# Single edits in a minibinder against riboflavin kinase

The target was riboflavin kinase from Lachnospiraceae.

Target sequence: MQNSEKKHPLYTLSGRIVHGRGIGKKAGMPTANLEITKDMVIPKLGVYASEVKLGGSKYTGVTNVGLRPTVDSDKDITIETYILNFDGDIYEETIELELFVLLRRQQKFEDMTMLLEQLRKDCDKAKKYFGV

Starting binder: MSEDEKRPEKIIKKMTPEQKAHYEKMGPGAYKRYKKIIREIMGENISDEKLDREADGVLENYPENLEELEENQ

A model of the two together, with the target as the first chain:
């Protein structure tokens, strides 16, 4: 719930980045797959406009909070962020991740063009939301 | 063979038959189309070398990269 005077995140998370297989990795772009801990408050599933704080810098992101099947037919929570305007290796880095607004629910894409076009739209919306 | 057809060949060769079938549905010029969209995402200042690496990543994770699952839609 946002205050009319200033934006507030819906969720604030922090943790270590591990390698993942999310949308950003699949496009070869930097991804931040947040390590899930048992004490972490898990956001509602969906795709969010987000902000990533890393090394004193702040970046706009698109974060997918989703489920991934395991070998045992169980499902694991994933929190994967594509970081806009960032070109670096953040494996093992610790970040603060703030989710501000839900953009849409998860999708299954029929082809790569649809996936990439949706990522572009998500990034455009996140940039518009933050005024960047 | 153009560079946009030649470069992805090494990655395509390693694909399973299912992966190849998915990729073939995209038709000729798929790699070039992915690069166009990726440039739109990352900005016009991305170098050609970086753009190629990003497009390679798209293919290397295919088709697993199509799912933001929850499997029930």
């Amino acid at each position: 719930m946002q205050n009319s005077e200033k934006k507030h995140p819906l969720y604030t998370l922090s943790g270590r980045i591990v390698h993942g297989r999310g949308i950003g990795k699949k496009a070869g772009m930097p991804t931040a797959n947040l390590e899930i801990t048992k004490d972490m408050v898990i956001p509602k599933l969906g795709v969010y406009a987000s902000e990533v704080k890393l090394g004193g810098s702040k970046y706009t992101g698109v974060t997918n909070v989703g489920l991934r099947p395991t070998v045992d037919s169980d499902k694991d929570i994933t929190i994967e962020t594509y970081i806009l305007n960032f070109d670096g290796d953040i494996y093992e880095e610790t970040i603060e991740l703030e989710l501000f607004v839900l953009l849409r629910r998860q999708q299954k894409f029929e082809d790569m063009t649809m996936l990439l076009e949706q990522l572009r739209k998500d990034c455009d919306k996140a940039k518009k939301y933050f005024g960047v | 063979m153009s560079e946009d057809e030649k470069r992805p060949e090494k990655i395509i060769k390693k694909m399973t038959p299912e992966q190849k079938a998915h990729y073939e549905k995209m038709g000729p010029g798929a790699y070039k189309r992915y690069k166009k969209i990726i440039r739109e995402i990352m900005g016009e200042n991305i170098s050609d070398e970086k753009l190629d690496r990003e497009a390679d990543g798209v293919l290397e994770n295919y088709p697993e990269n199509l799912e933001e699952l929850e499997e029930n839609q």

All structures and binding effects came from a computer model, and none was measured.

## 1. Glu64Gln

Glu64Gln had no predicted effect on binding to the kinase. In a binder loop, Glu64 had only grazed target Lys26, and the glutamine made equally faint contact with target Arg21. With no salt bridge to lose, the negative charge appeared dispensable. The starting binder remained the parent sequence.

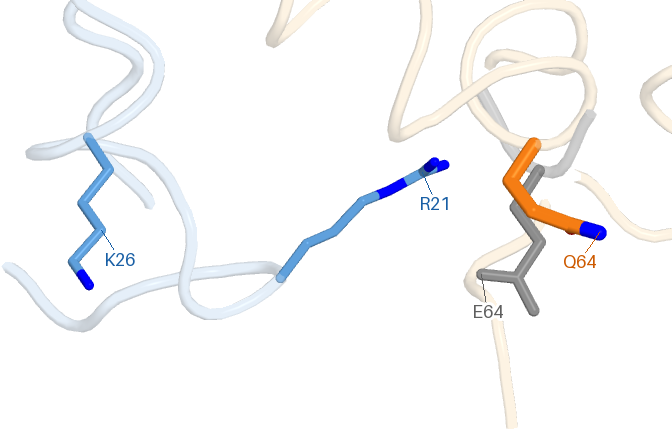
Glu64Gln beside target Arg21 and Lys26, with the old side chain in gray, the new one in orange and target residues in blue. Throughout, dashed lines are the polar contacts of just the one model drawn; only those that persist from model to model count as bonds in the text.

## 2. Glu54Pro

Per the model, Glu54Pro probably lowered affinity sharply. Glu54, in binder helix 4, had rested against target Gly28 and hydrogen-bonded to the backbone of target Met29. The mutant could not be placed reliably on the target. Proline cannot make that side-chain bond and tends to disrupt helices, so either effect may have contributed.

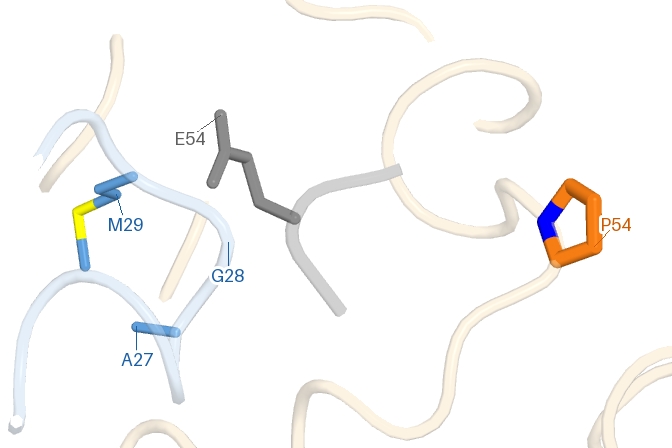
Glu54Pro laid onto the parent's pose, near target Ala27, Gly28 and Met29.

## 3. Met42Phe

Predicted binding by the Met42Phe mutant resembled that of the parent sequence. This position in binder helix 3 exchanged contact with target Met29 for contact with target Tyr82. Binder Ile41 also reached target Cys123, and binder Glu71 reached target Leu45. One hydrophobic contact seemed to substitute for another, and the edit was not kept.

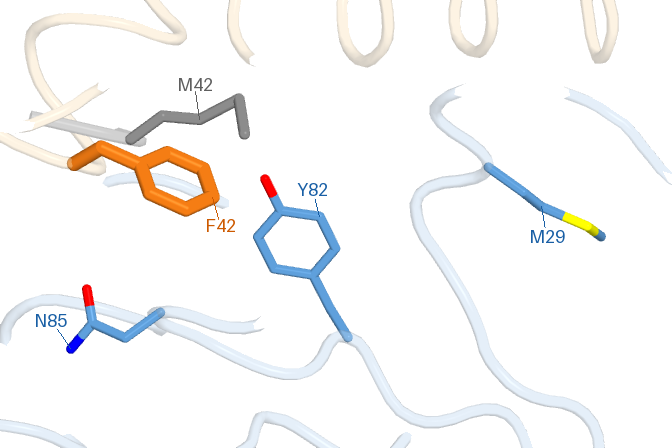
Met42Phe with target Met29, Tyr82 and Asn85.

## 4. Gly57Leu

When Gly57Leu was introduced, modelled binding stayed about the same. The glycine in binder helix 4 had skimmed target Lys26 and Gly28, whereas leucine settled against Gly28. Binder Glu68 gained contact with target Lys26, and binder Leu69 with target Pro69 and Gln106. These additions brought no evident benefit, so glycine stayed.

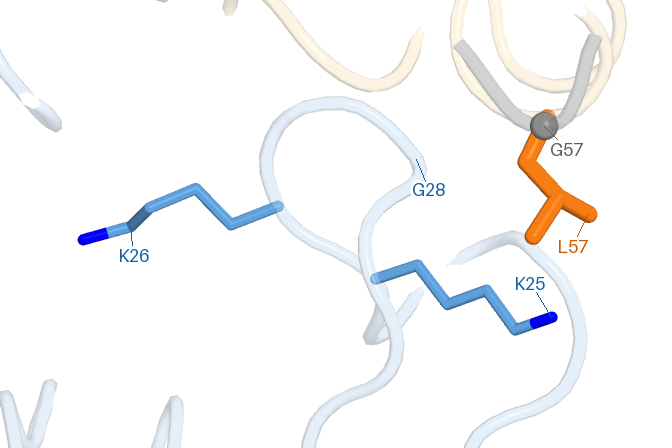
Gly57Leu with target Lys25, Lys26 and Gly28.

## 5. Arg33Trp

Predicted affinity following Arg33Trp turned out lower. Arg33, in binder helix 3, had only brushed target Thr113, yet the mutant had no dependable binding pose. So faint a contact did not explain the loss, although a bulky aromatic ring may have suited this peripheral site less well than a flexible, charged chain.

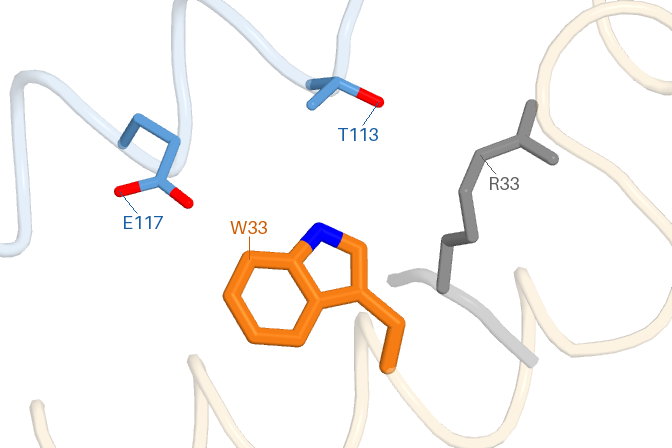
Arg33Trp with target Thr113 and Glu117.

## 6. Lys50Arg

Lys50Arg was favorable for predicted binding. In binder helix 4, arginine preserved the lysine's packing and salt bridge with target Asp87 and added a hydrogen bond to the backbone of target Phe86. Its broad guanidinium group can engage several acceptors at once, which may have helped. The pose also shifted: binder Glu54 moved its packing from target Gly28 to Pro30, and binder Pro63 replaced binder Asn65 against target Met112. This mutant became the parent sequence.

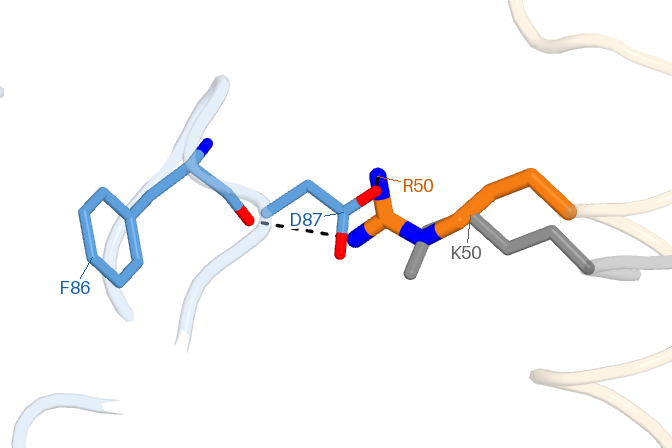
Lys50Arg with target Phe86 and Asp87.

## 7. Glu71Arg

According to the model, Glu71Arg probably boosted affinity. Glu71, in the binder's C-terminal loop, had made only glancing contact with target Leu45 and Leu67. Arginine formed a salt bridge with target Glu80, which may have outweighed its closeness to the positive target Arg68. The binder repositioned as well, with its Leu69 meeting target Phe109 and Asp111 while its Leu66 lost both packing and a backbone hydrogen bond with Phe109. The edit was carried forward alongside Lys50Arg.

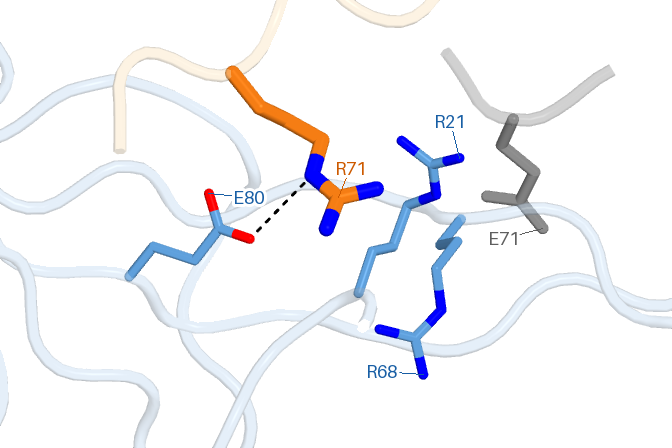
Glu71Arg with target Arg21, Arg68 and Glu80, the old binder laid onto the new pose.

## 8. Tyr62Trp

Computed binding by the Tyr62Trp mutant trailed that of the parent sequence. Both rings lay against target Met112 from this binder loop position, and in the mutant binder Tyr34 gained a hydrogen bond to target Thr113. The contacts did not account for the decline, though the larger ring found no additional partner.

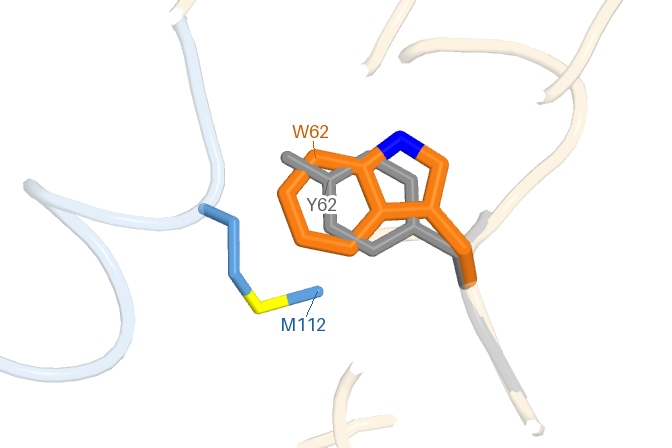
Tyr62Trp with target Met112.

## 9. Met26Leu

With Met26Leu in the binder, predicted binding weakened. Leucine, in helix 2, lay against target Asp111 as methionine had, but elsewhere binder Arg50 lost its hydrogen bond to the backbone of target Phe86. The branched side chain offered its polar neighbor no hydrogen bond and may have subtly altered how the binder sat.

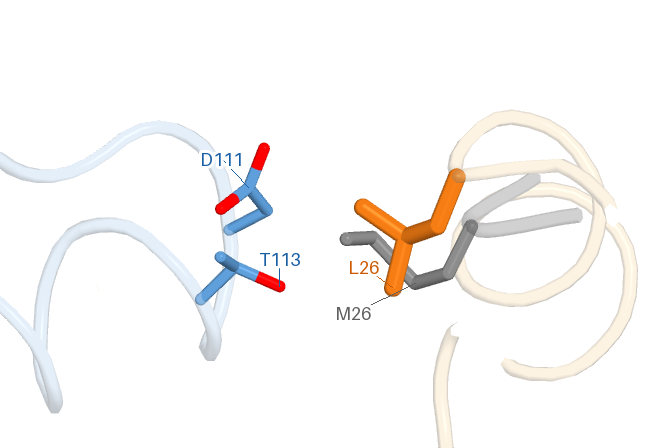
Met26Leu with target Asp111 and Thr113.

## 10. Asn72Asp

Modelled affinity after Asn72Asp came out lower. Asn72, near the binder's C-terminus, had leaned on target Leu115, while aspartate found no lasting partner. The two side chains are nearly the same size, which pointed to the new negative charge as the likely cause.

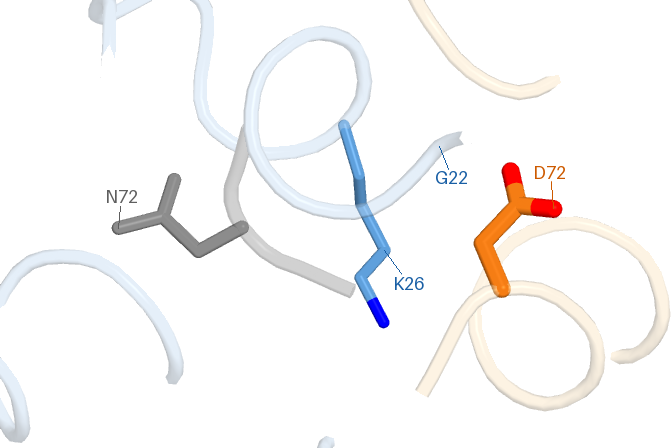
Asn72Asp with target Gly22 and Lys26, the old binder laid onto the new pose.

## 11. Ile41Thr

Ile41Thr was neutral for predicted binding. Ile41, in binder helix 3, had nestled against target Tyr82, Leu119 and Arg120. In a shifted pose, threonine touched target Met29, Arg120 and Cys123, and binder Gln73 reached target Phe109. Threonine is uncharged and branched like isoleucine, which perhaps let it fit this largely hydrophobic patch. The parent sequence kept Ile41.

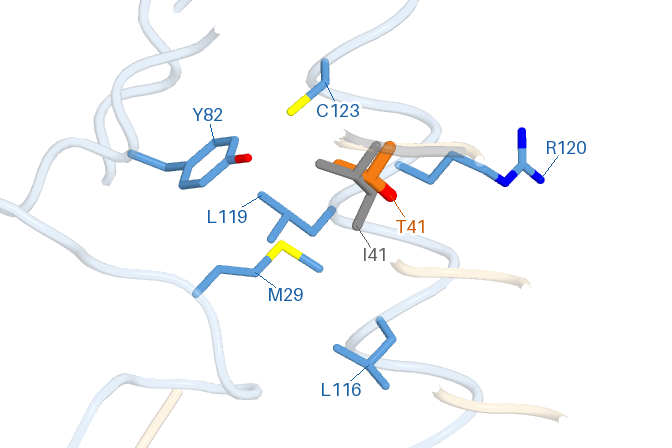
Ile41Thr with target Met29, Tyr82, Leu119, Arg120 and Cys123.

## 12. Asn72Phe

Per the model, Asn72Phe probably did not alter affinity. The binder's loop residue gave up target Leu115 and placed its ring against target Asn64. The chain end seemed adaptable enough to house a large neutral group without profiting from it, and the edit was not adopted.

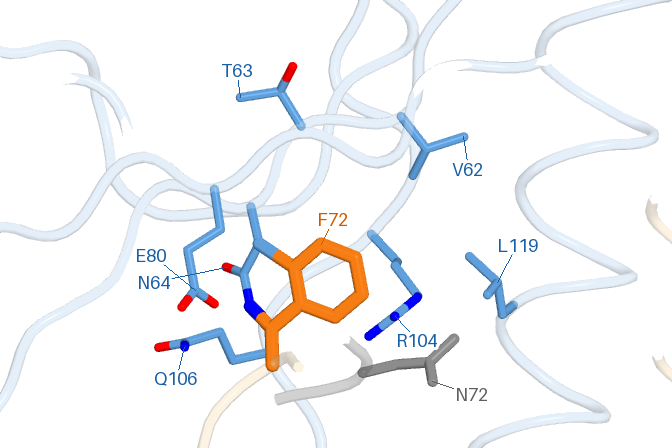
Asn72Phe with target residues including Asn64, Glu80 and Arg104, the old binder laid onto the new pose.

## 13. Met26Glu

Predicted binding by the Met26Glu mutant surpassed that of the parent sequence. Glutamate kept the contact between binder helix 2 and target Asp111, and added hydrogen bonds to the backbone of target Met112 and Thr113 and to the Thr113 side chain. Those residues begin a target helix, where free backbone NH groups suit a carboxylate. Neither methionine nor leucine could cap the helix this way, and the gain plausibly outweighed repulsion from Asp111.

Elsewhere, binder Val58 met target Leu116, while binder Glu70 gained a salt bridge with target Arg104 and contact with target Gln106. The edit joined the parent sequence.

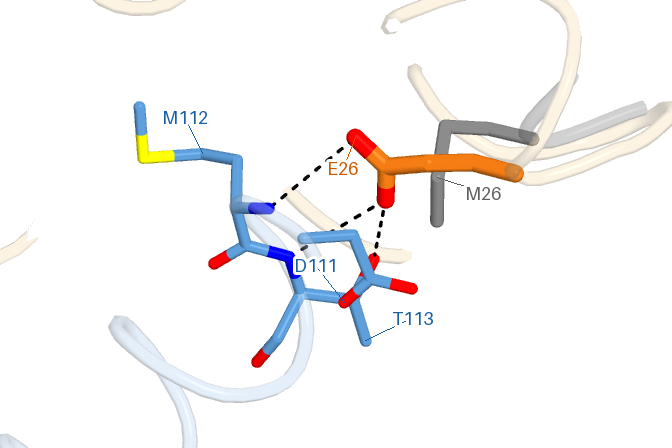
Met26Glu with target Asp111, Met112 and Thr113.

## 14. Glu40Lys

When Glu40Lys was introduced, computed binding held roughly level. Glu40, in binder helix 3, had formed a salt bridge with target Arg120 while lying near the like-charged target Glu117. Lysine still lay along Arg120, and relief from the repulsion may have offset the lost bridge. Binder Glu54 lost its hydrogen bond to target Gly28, and binder Met42 gained contact with target Tyr82. The edit was not retained.

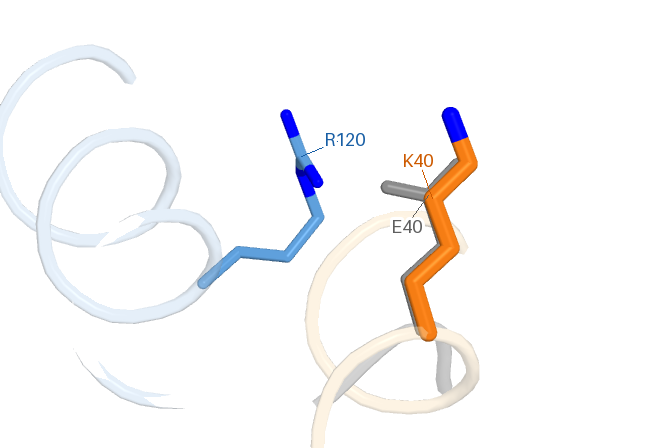
Glu40Lys with target Arg120.

## 15. Glu40Phe

Predicted affinity following Glu40Phe turned out far lower. The ring stayed against target Arg120 without the salt bridge. More distant contacts also disappeared: binder Glu54, Pro63 and Glu70 lost their respective links to target Gly28, Met112 and Arg104. Since lysine had given up the Arg120 bridge harmlessly, the likelier cause was a rigid, nonpolar ring unsettling the wider interface.

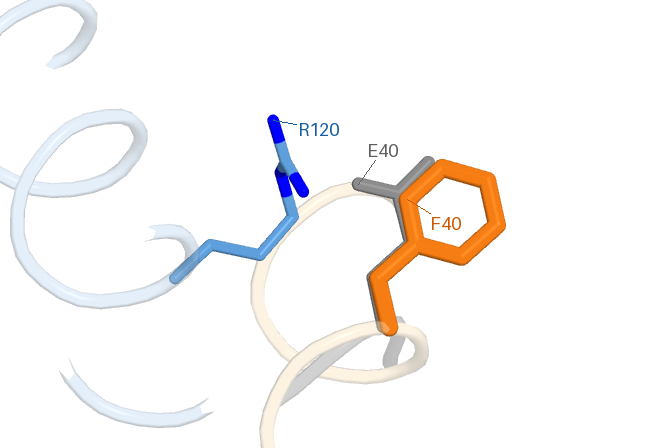
Glu40Phe with target Arg120.

## 16. Asn72Tyr

Asn72Tyr made no appreciable difference to modelled binding. In the current parent sequence, Asn72 rested on target Lys108, whereas tyrosine only brushed target Asn64 and Leu115. Binder Glu70 took over the Lys108 contact and let go of target Arg104 and Gln106. As with phenylalanine, the loop seemed to accommodate a neutral ring. Asparagine stayed.

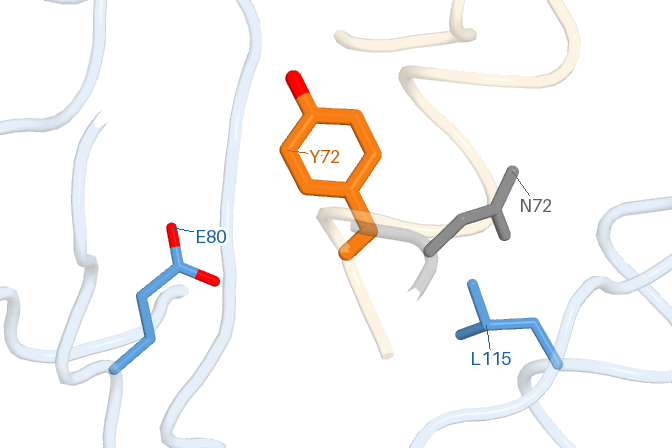
Asn72Tyr with target Glu80 and Leu115, the old binder laid onto the new pose.

## 17. Met42Leu

The model indicated that Met42Leu probably reduced affinity. Methionine had reached from binder helix 3 to target Met29, but leucine only grazed target Tyr82. Binder Glu54 also lost its bond to target Gly28, and binder Glu70 its bridge to target Arg104. Given that phenylalanine had been tolerated in an earlier parent, this site appeared to need reach as well as hydrophobicity.

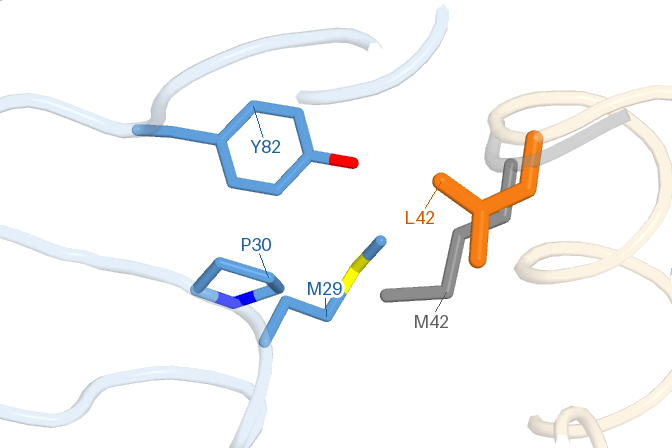
Met42Leu with target Met29, Pro30 and Tyr82.

## 18. Ile41Asp

Predicted binding by the Ile41Asp mutant fell far behind that of the parent sequence. Binder Ile41 had sat among target Met29, Tyr82, Leu119 and Arg120, and with aspartate the model found no trustworthy arrangement of the complex. Threonine had been accepted here, so the probable cost was burying a charge among mostly nonpolar neighbors, even with Arg120 close by.

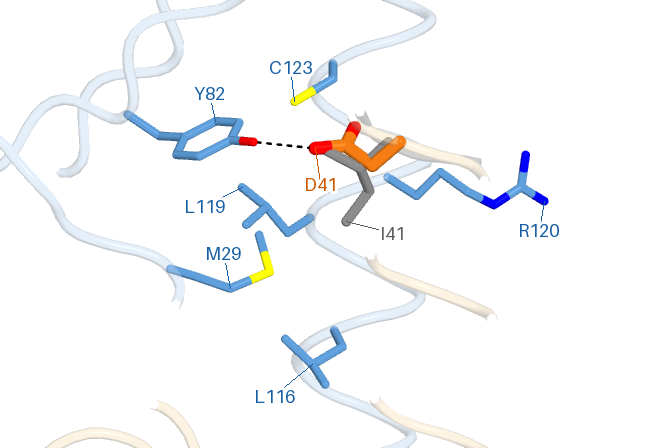
Ile41Asp with target Met29, Tyr82, Leu116, Leu119 and Arg120.

## Final design

The best design carried Met26Glu + Lys50Arg + Glu71Arg. Its predicted binding was far better than that of the starting binder, and its interface was modelled with confidence.

Final sequence: MSEDEKRPEKIIKKMTPEQKAHYEKEGPGAYKRYKKIIREIMGENISDERLDREADGVLENYPENLEELERNQ

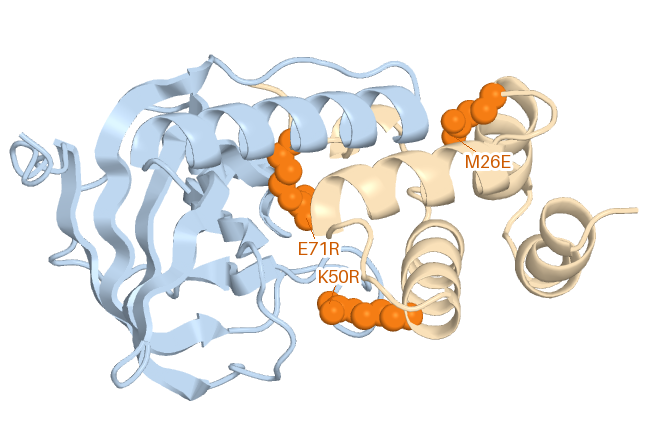
The whole final complex, with the target in pale blue, the binder in pale orange and the side chains that differ from the start as orange spheres.

## What the predictions favored

The predictions favored a hydrophobic center. Binder Tyr34, Ile37, Ile38, Ile41 and Met42 in helix 3, together with Val58, Tyr62, Pro63 and Leu69, covered a target surface built from Met29, Tyr82, Phe109, Met112, Leu115, Leu116 and Leu119. Binder position 41 suited an uncharged, branched residue, position 42 a long hydrophobic one, and position 62 tyrosine over tryptophan.

The gains came from polar residues around that center: glutamate at binder position 26 to cap the target helix at Met112 and Thr113, arginine at 50 facing target Asp87, and arginine at 71. The reasons for the two arginines were less certain, because their bonds to target Phe86 and Glu80 were absent from the final model. That model also had binder Glu54 holding the target backbone at Gly28 and Met29, and binder Glu70 paired with target Arg104. Binder position 40 accepted a flexible side chain of either charge.

In the binder, the predictions argued most strongly against proline at 54, aspartate at 41 and phenylalanine at 40. They also disfavored tryptophan at 33 or 62, leucine at 26 or 42, and aspartate at 72.